Mutating a nanobody against a DUF4296 protein

The target was a DUF4296 domain-containing protein from Crocinitomicaceae.

Target sequence: MPAPDNLISEAAMIPLIIDLQMLESHYQRMYSRPDVFKDALDSASNIVFEDQSVSRKQFEESYDYYASQPEVLFTIYEATLDTLNQRVSDRQQQPITQQ

Starting nanobody, numbered sequentially along the chain: QVQLVQSGGGLVQAGGSLRLSCAASVRSSSIIFMGWYRQAPGKQRELVADILGDGPEYYADSGKGRFTISRDNAKNTVYLQMNRLKPEDTAVYYCHAFVYLGGLTDAWGQGTQVTVSS

This is the structural model for those sequences.
Amino acid sequence: MPAPDNLISEAAMIPLIIDLQMLESHYQRMYSRPDVFKDALDSASNIVFEDQSVSRKQFEESYDYYASQPEVLFTIYEATLDTLNQRVSDRQQQPITQQ
Amino acid sequence: QVQLVQSGGGLVQAGGSLRLSCAASVRSSSIIFMGWYRQAPGKQRELVADILGDGPEYYADSGKGRFTISRDNAKNTVYLQMNRLKPEDTAVYYCHAFVYLGGLTDAWGQGTQVTVSS
């Protein structure tokens, strides 16, 4: 599978995947109605893409490219988990009165 | 840093109305959604309503038909209009925002007491 012209790097995929997964998890806990959930998630994910200066299409094409290489996708998800664990440790070491 | 400053609340008789306000310290374009939770003594904090951007709104069953959430994006402020209040609505009401600002962050307001007397 050829790489897309605007491939998001493996390193940049990690925070994107984290933010999208956390967003989806948050919405699943908050919303019990699938029709509202889908539209809300789509709208909210555009905010993540805009902040990271990527498009939804660019993300989807990059994800499909990496997913065609199972060992690369596995490495991205391992790094995602490591990053989430580090963020939890940092918050526990420096309790926040506001954030 | 995201700050949410609440106003409104207080004591009202059953059948009355209150309007809660919550202003965010960040621009509306960074706010994924805002909403309201409440916590009565001895109970878990529960969602009351939230709003994504300019809509759609979501209402928990406890306030559906009586509560209206709205948002003023120019002021980065969310409102909860509560009508036909019942003693069961007595709780501390918390403003919540889910914000994307270099990452996902939950922000909570300081809480405001709503007391509905019979």

Nothing here rests on a binding measurement; every structure and outcome was predicted.

1. S29→T + I32→L in CDR1, with D106→Y in CDR3, gave weaker predicted binding than the starting design, which remained the running best. Binder I32 had rested against target L23 and A44, while S29 and D106 only grazed target I47 and H26, respectively. The variant could not be placed reliably, so its contacts offered no explanation.

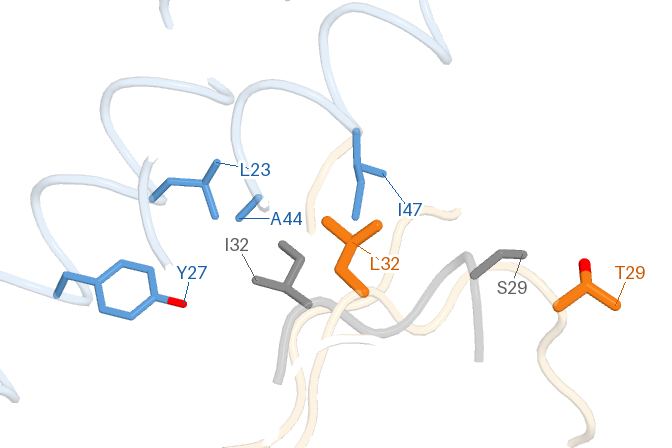
I32→L + S29→T near target L23, Y27, A44 and I47, with old side chains gray, new ones orange and target residues blue. Here and below, any dashes link polar atoms that lie close in one sampled model; the text follows the consensus of the predictions, so the two can differ.

2. With D50→R + P56→R + G103→L, spanning CDR2 and CDR3, the modelled interaction got weaker. Binder D50 had hydrogen-bonded to target Y31, whereas P56 and G103 made little or no contact. Arginine reverses aspartate's charge and may have broken that bond, but no dependable pose emerged to show it.

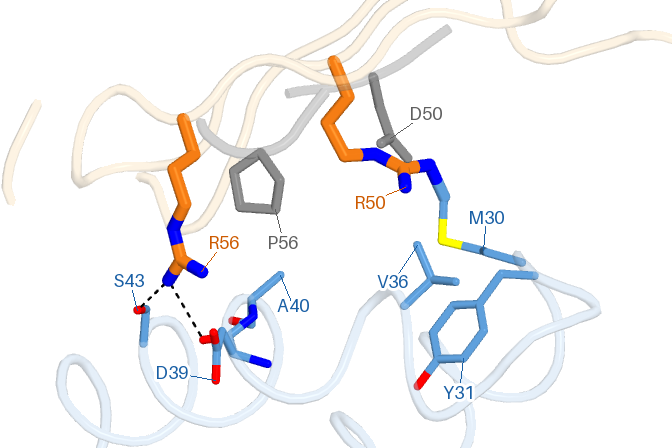
P56→R + D50→R with target M30, Y31, V36 and D39.

3. F33→V + D50→V, in CDR1 and CDR2, weakened predicted binding. The binder's F33 ring had lain against target H26, Y27 and M30. Valine covers less surface, and at position 50 its side chain cannot hydrogen-bond to target Y31. Either loss could explain why the variant found no clear binding mode.

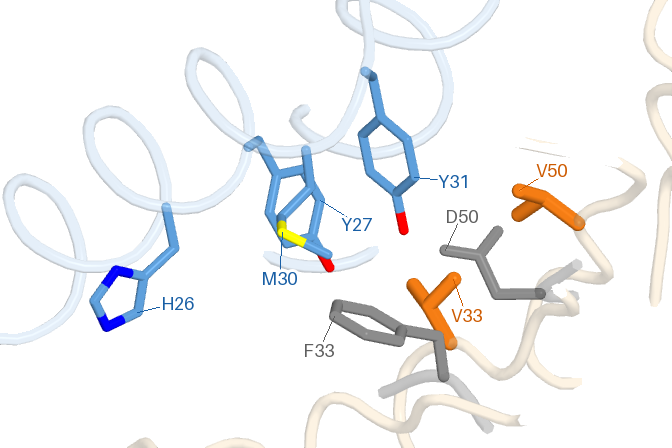
F33→V + D50→V with target H26, Y27, M30 and Y31.

4. S29→F + I32→L + L104→F, in CDR1 and CDR3, left predicted binding about the same and was not kept. The pose shifted: binder F104 retained target D19 and L23 and traded M22 for V48, L32 kept only target A44, and F29 made no steady contact. Binder F33 also lost target Y27, and Y100 its hydrogen bond to target Q52. Gains and losses may have cancelled.

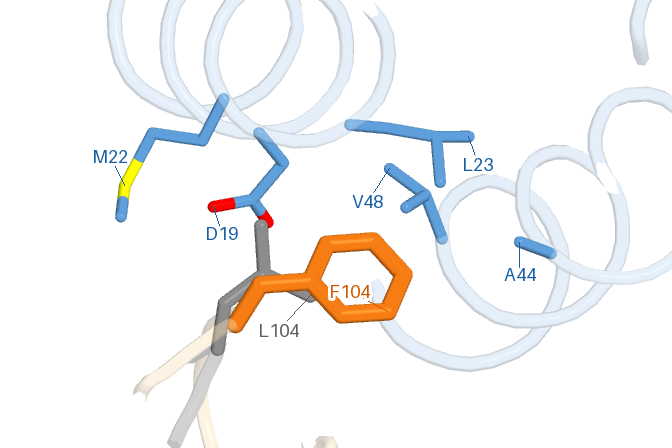
L104→F with target D19, M22, L23 and V48.

5. Predicted binding was weaker for F33→I + F98→L + L104→K, in CDR1 and CDR3. These binder residues had together covered the target's helical surface from D19 to M30, with F98 and L104 sharing target L23. Removing aromatic rings and putting a charge beside that leucine plausibly spoiled the packing, though the variant's placement was uncertain.

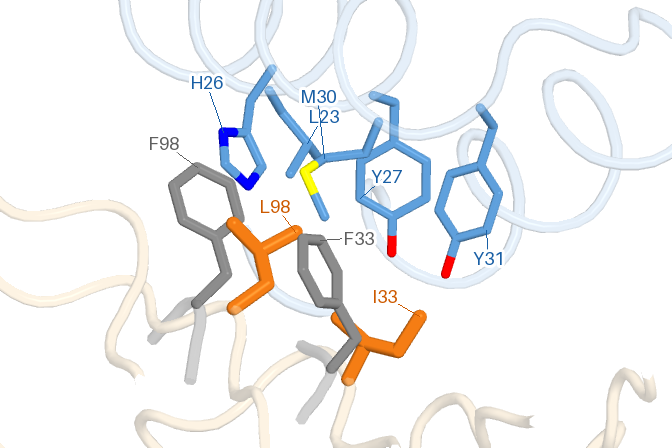
F33→I + F98→L with target L23, H26, Y27 and M30.

6. L52→K + Y100→V + G102→D, in CDR2 and CDR3, made the modelled interaction weaker. Binder Y100 had hydrogen-bonded to target D19 and Q52 and leaned on I47, V48 and D51, while binder L52 met target A40. No trustworthy pose resulted, but valine lacks tyrosine's reach and hydroxyl, and lysine seemed a poor partner for alanine.

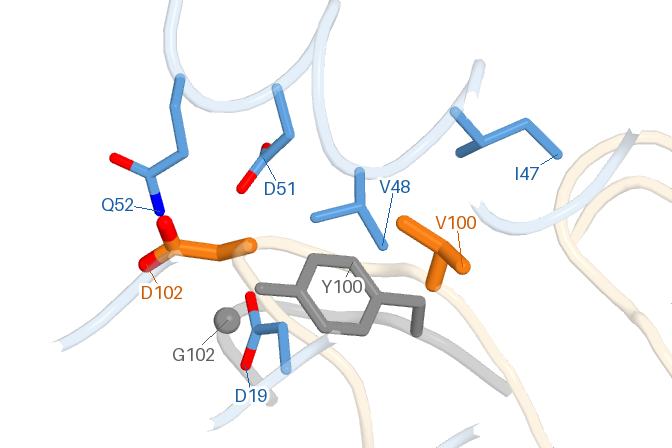
Y100→V + G102→D with target D19, I47, V48, D51 and Q52.

7. For P56→F + G102→Y, in CDR2 and CDR3, predicted binding was weaker. Binder P56 had no lasting contact and G102 only brushed target D51, so the contacts did not explain the result. Replacing proline and glycine can alter loop shape, which might account for the poorly defined complex.

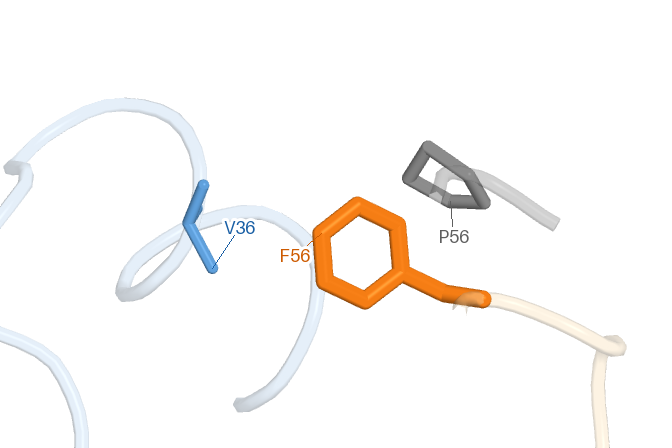
P56→F with target V36.

8. The CDR3 mutations Y100→G + D106→T + A107→K weakened the modelled interaction. Of these binder residues, only Y100 had been well engaged. Glycine removed the whole side chain that had reached target D19 and Q52, a likely cause, although the variant gave no reliable structure to check.

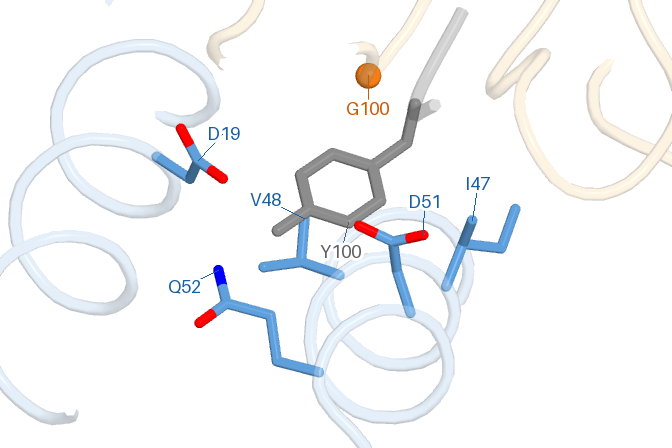
Y100→G with target D19, I47, V48, D51 and Q52.

9. D50→Y + Y100→F, in CDR2 and CDR3, led to weaker predicted binding. Phenylalanine kept the ring at binder position 100 but lacked the hydroxyl for target D19 and Q52, while tyrosine put bulk where D50 had met target Y31. With the pose unresolved, either change could have been responsible.

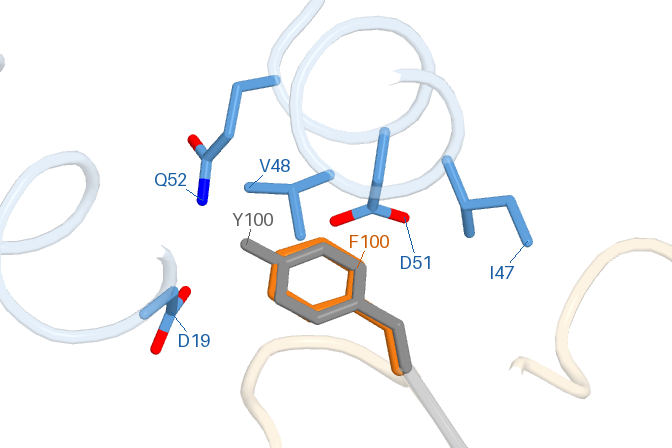
Y100→F, overlaid on the earlier design's pose, with target D19, D51 and Q52.

10. After I32→W + F33→V in CDR1, the modelled interaction was weaker. Tryptophan may have been too large for the spot between target L23 and A44, and valine too short to span target H26, Y27 and M30. The variant's position was too uncertain to confirm either idea.

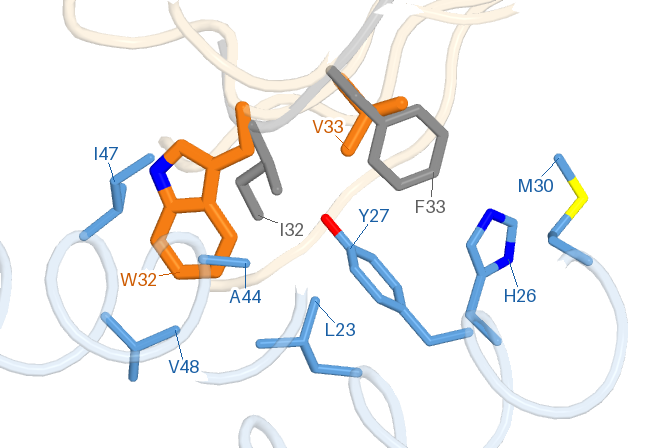
I32→W + F33→V, overlaid on the earlier design's pose, with target L23, H26, Y27, M30 and A44.

11. L52→F + L104→F, in CDR2 and CDR3, left the modelled interaction essentially unchanged, so the starting design stayed the running best. Binder F52 kept target A40 and added Y27 and F37, while F104 again exchanged target M22 for V48. However, binder I32 lost target L23, and Y100 its hydrogen bond to target Q52. The larger rings seemed to redistribute contacts without net benefit.

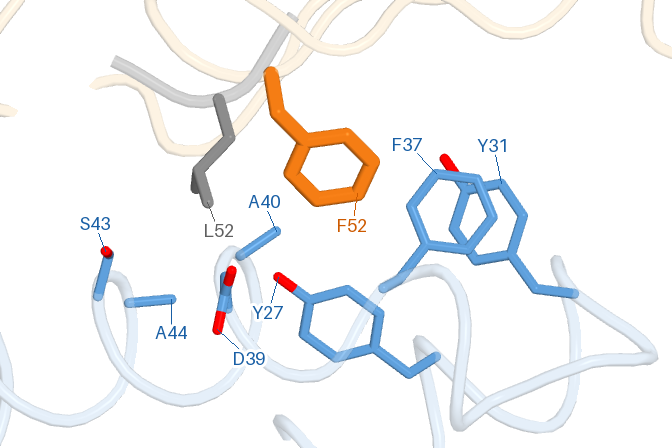
L52→F with target Y27, F37 and A40.

12. I31→V + D106→E, in CDR1 and CDR3, made predicted binding far stronger, and this variant became the running best. Local contacts explained little: binder V31 had no steady partner, and E106, like D106, only grazed target H26. The pose shifted, however. Binder F33 left target H26 and Y27 for L23, A44 and I47, while binder I32 lost target L23. Seating the ring in this nonpolar patch may have driven the gain, though neither mutation was tested alone.

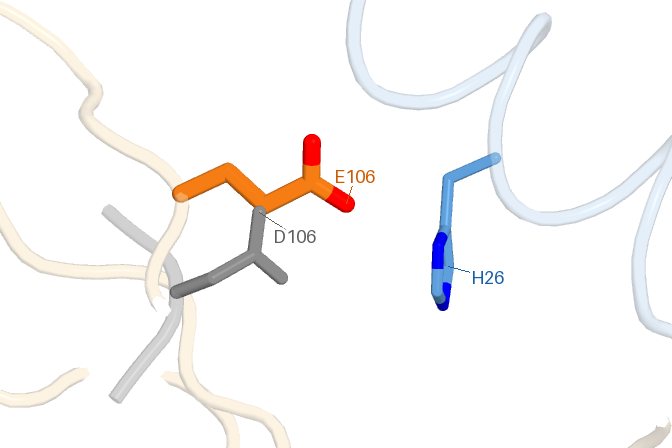
D106→E with target H26.

13. With E57→T + Y100→R + G102→E, in CDR2 and CDR3, the modelled interaction got stronger, and all three mutations were carried forward. In the shifted pose, binder Y100 had merely rested against target D51. R100 formed salt bridges with target D19 and D51, its long, positive side chain suiting these acidic residues. That was the likeliest source of the gain, since binder positions 57 and 102 had no steady contact before or after.

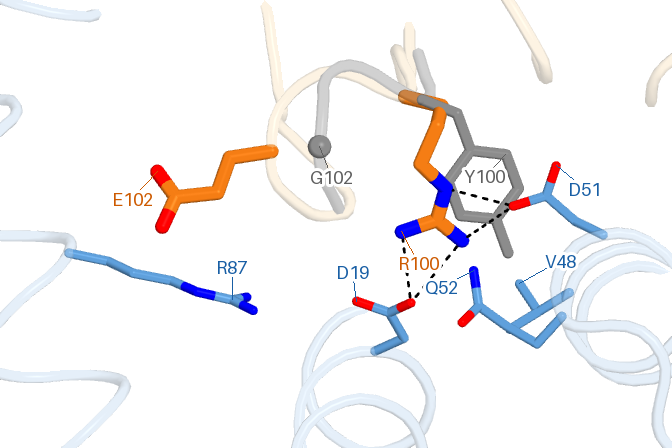
Y100→R + G102→E with target D19, D51, Q52 and R87.

14. I32→L + Y58→I + L104→I, one mutation in each CDR, gave weaker predicted binding than the running best. Binder Y58 had lain against target Y31, V36, D39 and A40, hydrogen-bonding to S43 and the D39 backbone. I58 kept only the packing against target Y31 and A40, which probably mattered most, as binder I104 preserved its predecessor's contacts and I32 had been marginal. Binder L47 also lost its backbone hydrogen bond with target M30, and L52 its contact with target A44.

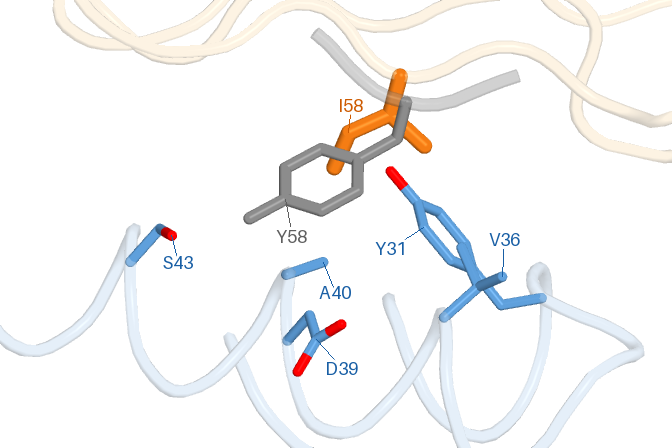
Y58→I with target Y31, V36, D39, A40 and S43.

15. The CDR3 mutations G103→N + T105→I + A107→L strengthened predicted binding and joined the running best. Where glycine had only brushed target R87, binder N103 lay against it and formed a hydrogen bond, as suits an amide beside arginine. Binder L52 also gained target S43, while L107 stayed out of steady contact. These gains apparently outweighed the hydrogen bonds lost between binder T105 and target R91, and between the binder's L104 backbone and target D19.

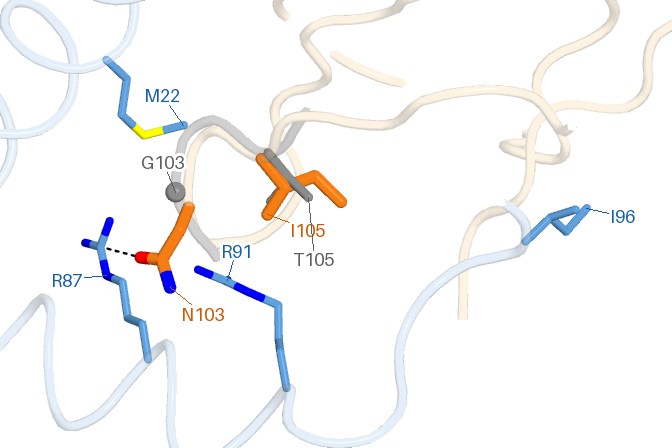
G103→N + T105→I with target M22, R87, R91 and I96.

16. S30→G + Y58→L, in CDR1 and CDR2, made the modelled interaction far weaker. Glycine lost binder S30's hydrogen bond to target D51, and L58, like isoleucine earlier, retained only target Y31 and A40. Binder V31 also came off target D51, and L52 moved from target S43 and A44 to Y27. Losing polar anchors in both loops may explain why the drop exceeded that of variant 14.

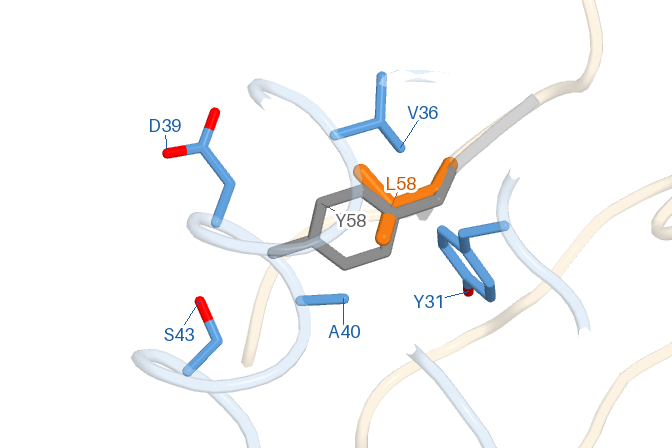
Y58→L with target Y31, V36, D39, A40 and S43.

17. For L52→R + R100→T + L104→P, in CDR2 and CDR3, predicted binding was much weaker. Threonine could not replace the salt bridges to target D19 and D51. Arginine brought charge where binder L52 had met target S43 and A44, and proline may have distorted the loop beside target D19 and L23. No convincing pose remained to separate these effects.

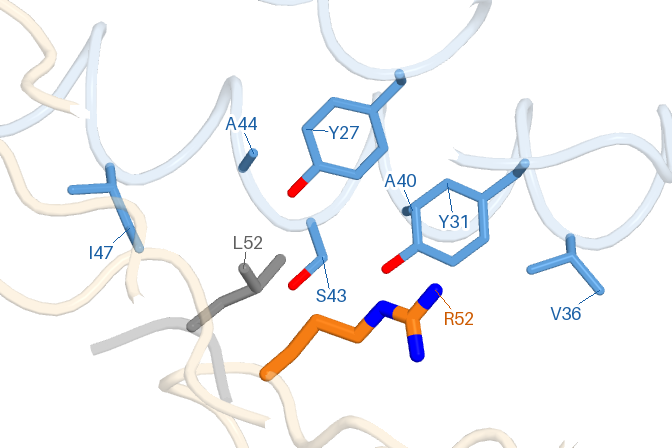
L52→R with target Y27, A40, S43 and A44.

18. R100→M + E106→D in CDR3 weakened the modelled interaction greatly. Methionine is long but uncharged, so it could not form binder R100's salt bridges. Binder E106 by now hydrogen-bonded to target H26, which the shorter aspartate may have failed to reach. Both explanations remained inferences, because the variant had no well-defined placement.

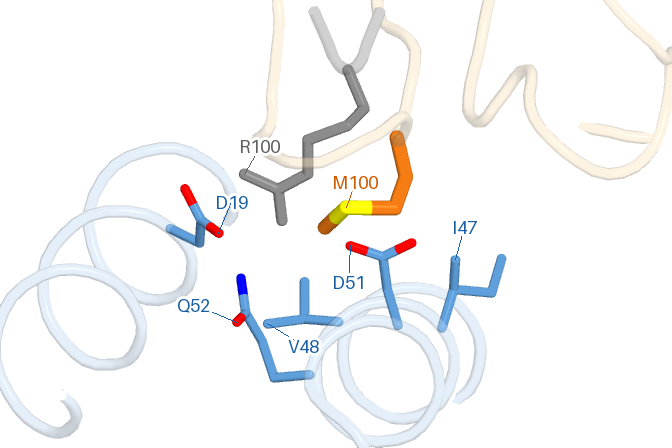
R100→M with target D19, V48, D51 and Q52.

The best design overall was variant 15, carrying I31→V + E57→T + Y100→R + G102→E + G103→N + T105→I + D106→E + A107→L. Its predicted binding was far stronger than that of the starting design, and its interface was modelled with confidence.

Final sequence: QVQLVQSGGGLVQAGGSLRLSCAASVRSSSVIFMGWYRQAPGKQRELVADILGDGPTYYADSGKGRFTISRDNAKNTVYLQMNRLKPEDTAVYYCHAFVRLENLIELWGQGTQVTVSS

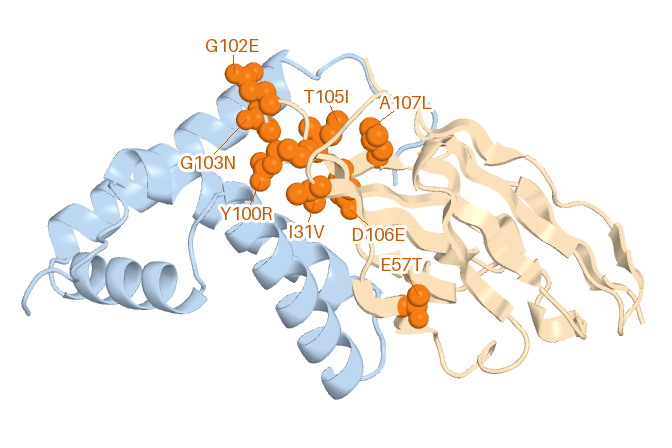
The whole final complex, with the target pale blue, the binder pale orange and side chains that differ from the start as orange spheres.

Against this target, the predictions favored a nonpolar core bordered by matched polar contacts. The core used aromatic binder F33 on target L23, A44 and I47, with binder F98 and L104 also covering L23 and binder L52 beside A44. Framework Y37 and W108 lay against target H26 and M30. Around the core, the models favored a long positive side chain at binder position 100 for target D19 and D51, and tyrosine at 58 for both packing and hydrogen bonds around target D39 and S43. Binder S30, D50, N103 and E106 supplied hydrogen bonds to target D51, Y31, R87 and H26, respectively, and binder D61 formed a salt bridge with target R33.

The predictions disfavored variants with aliphatic residues at binder position 33 or 58, positive charge at 52, replacement of D50, or loss of the arginine at 100. Extra aromatic bulk at 52 and 104 brought no predicted gain in the starting design. Because mutations always came in groups, these preferences were inferred from combinations rather than established position by position.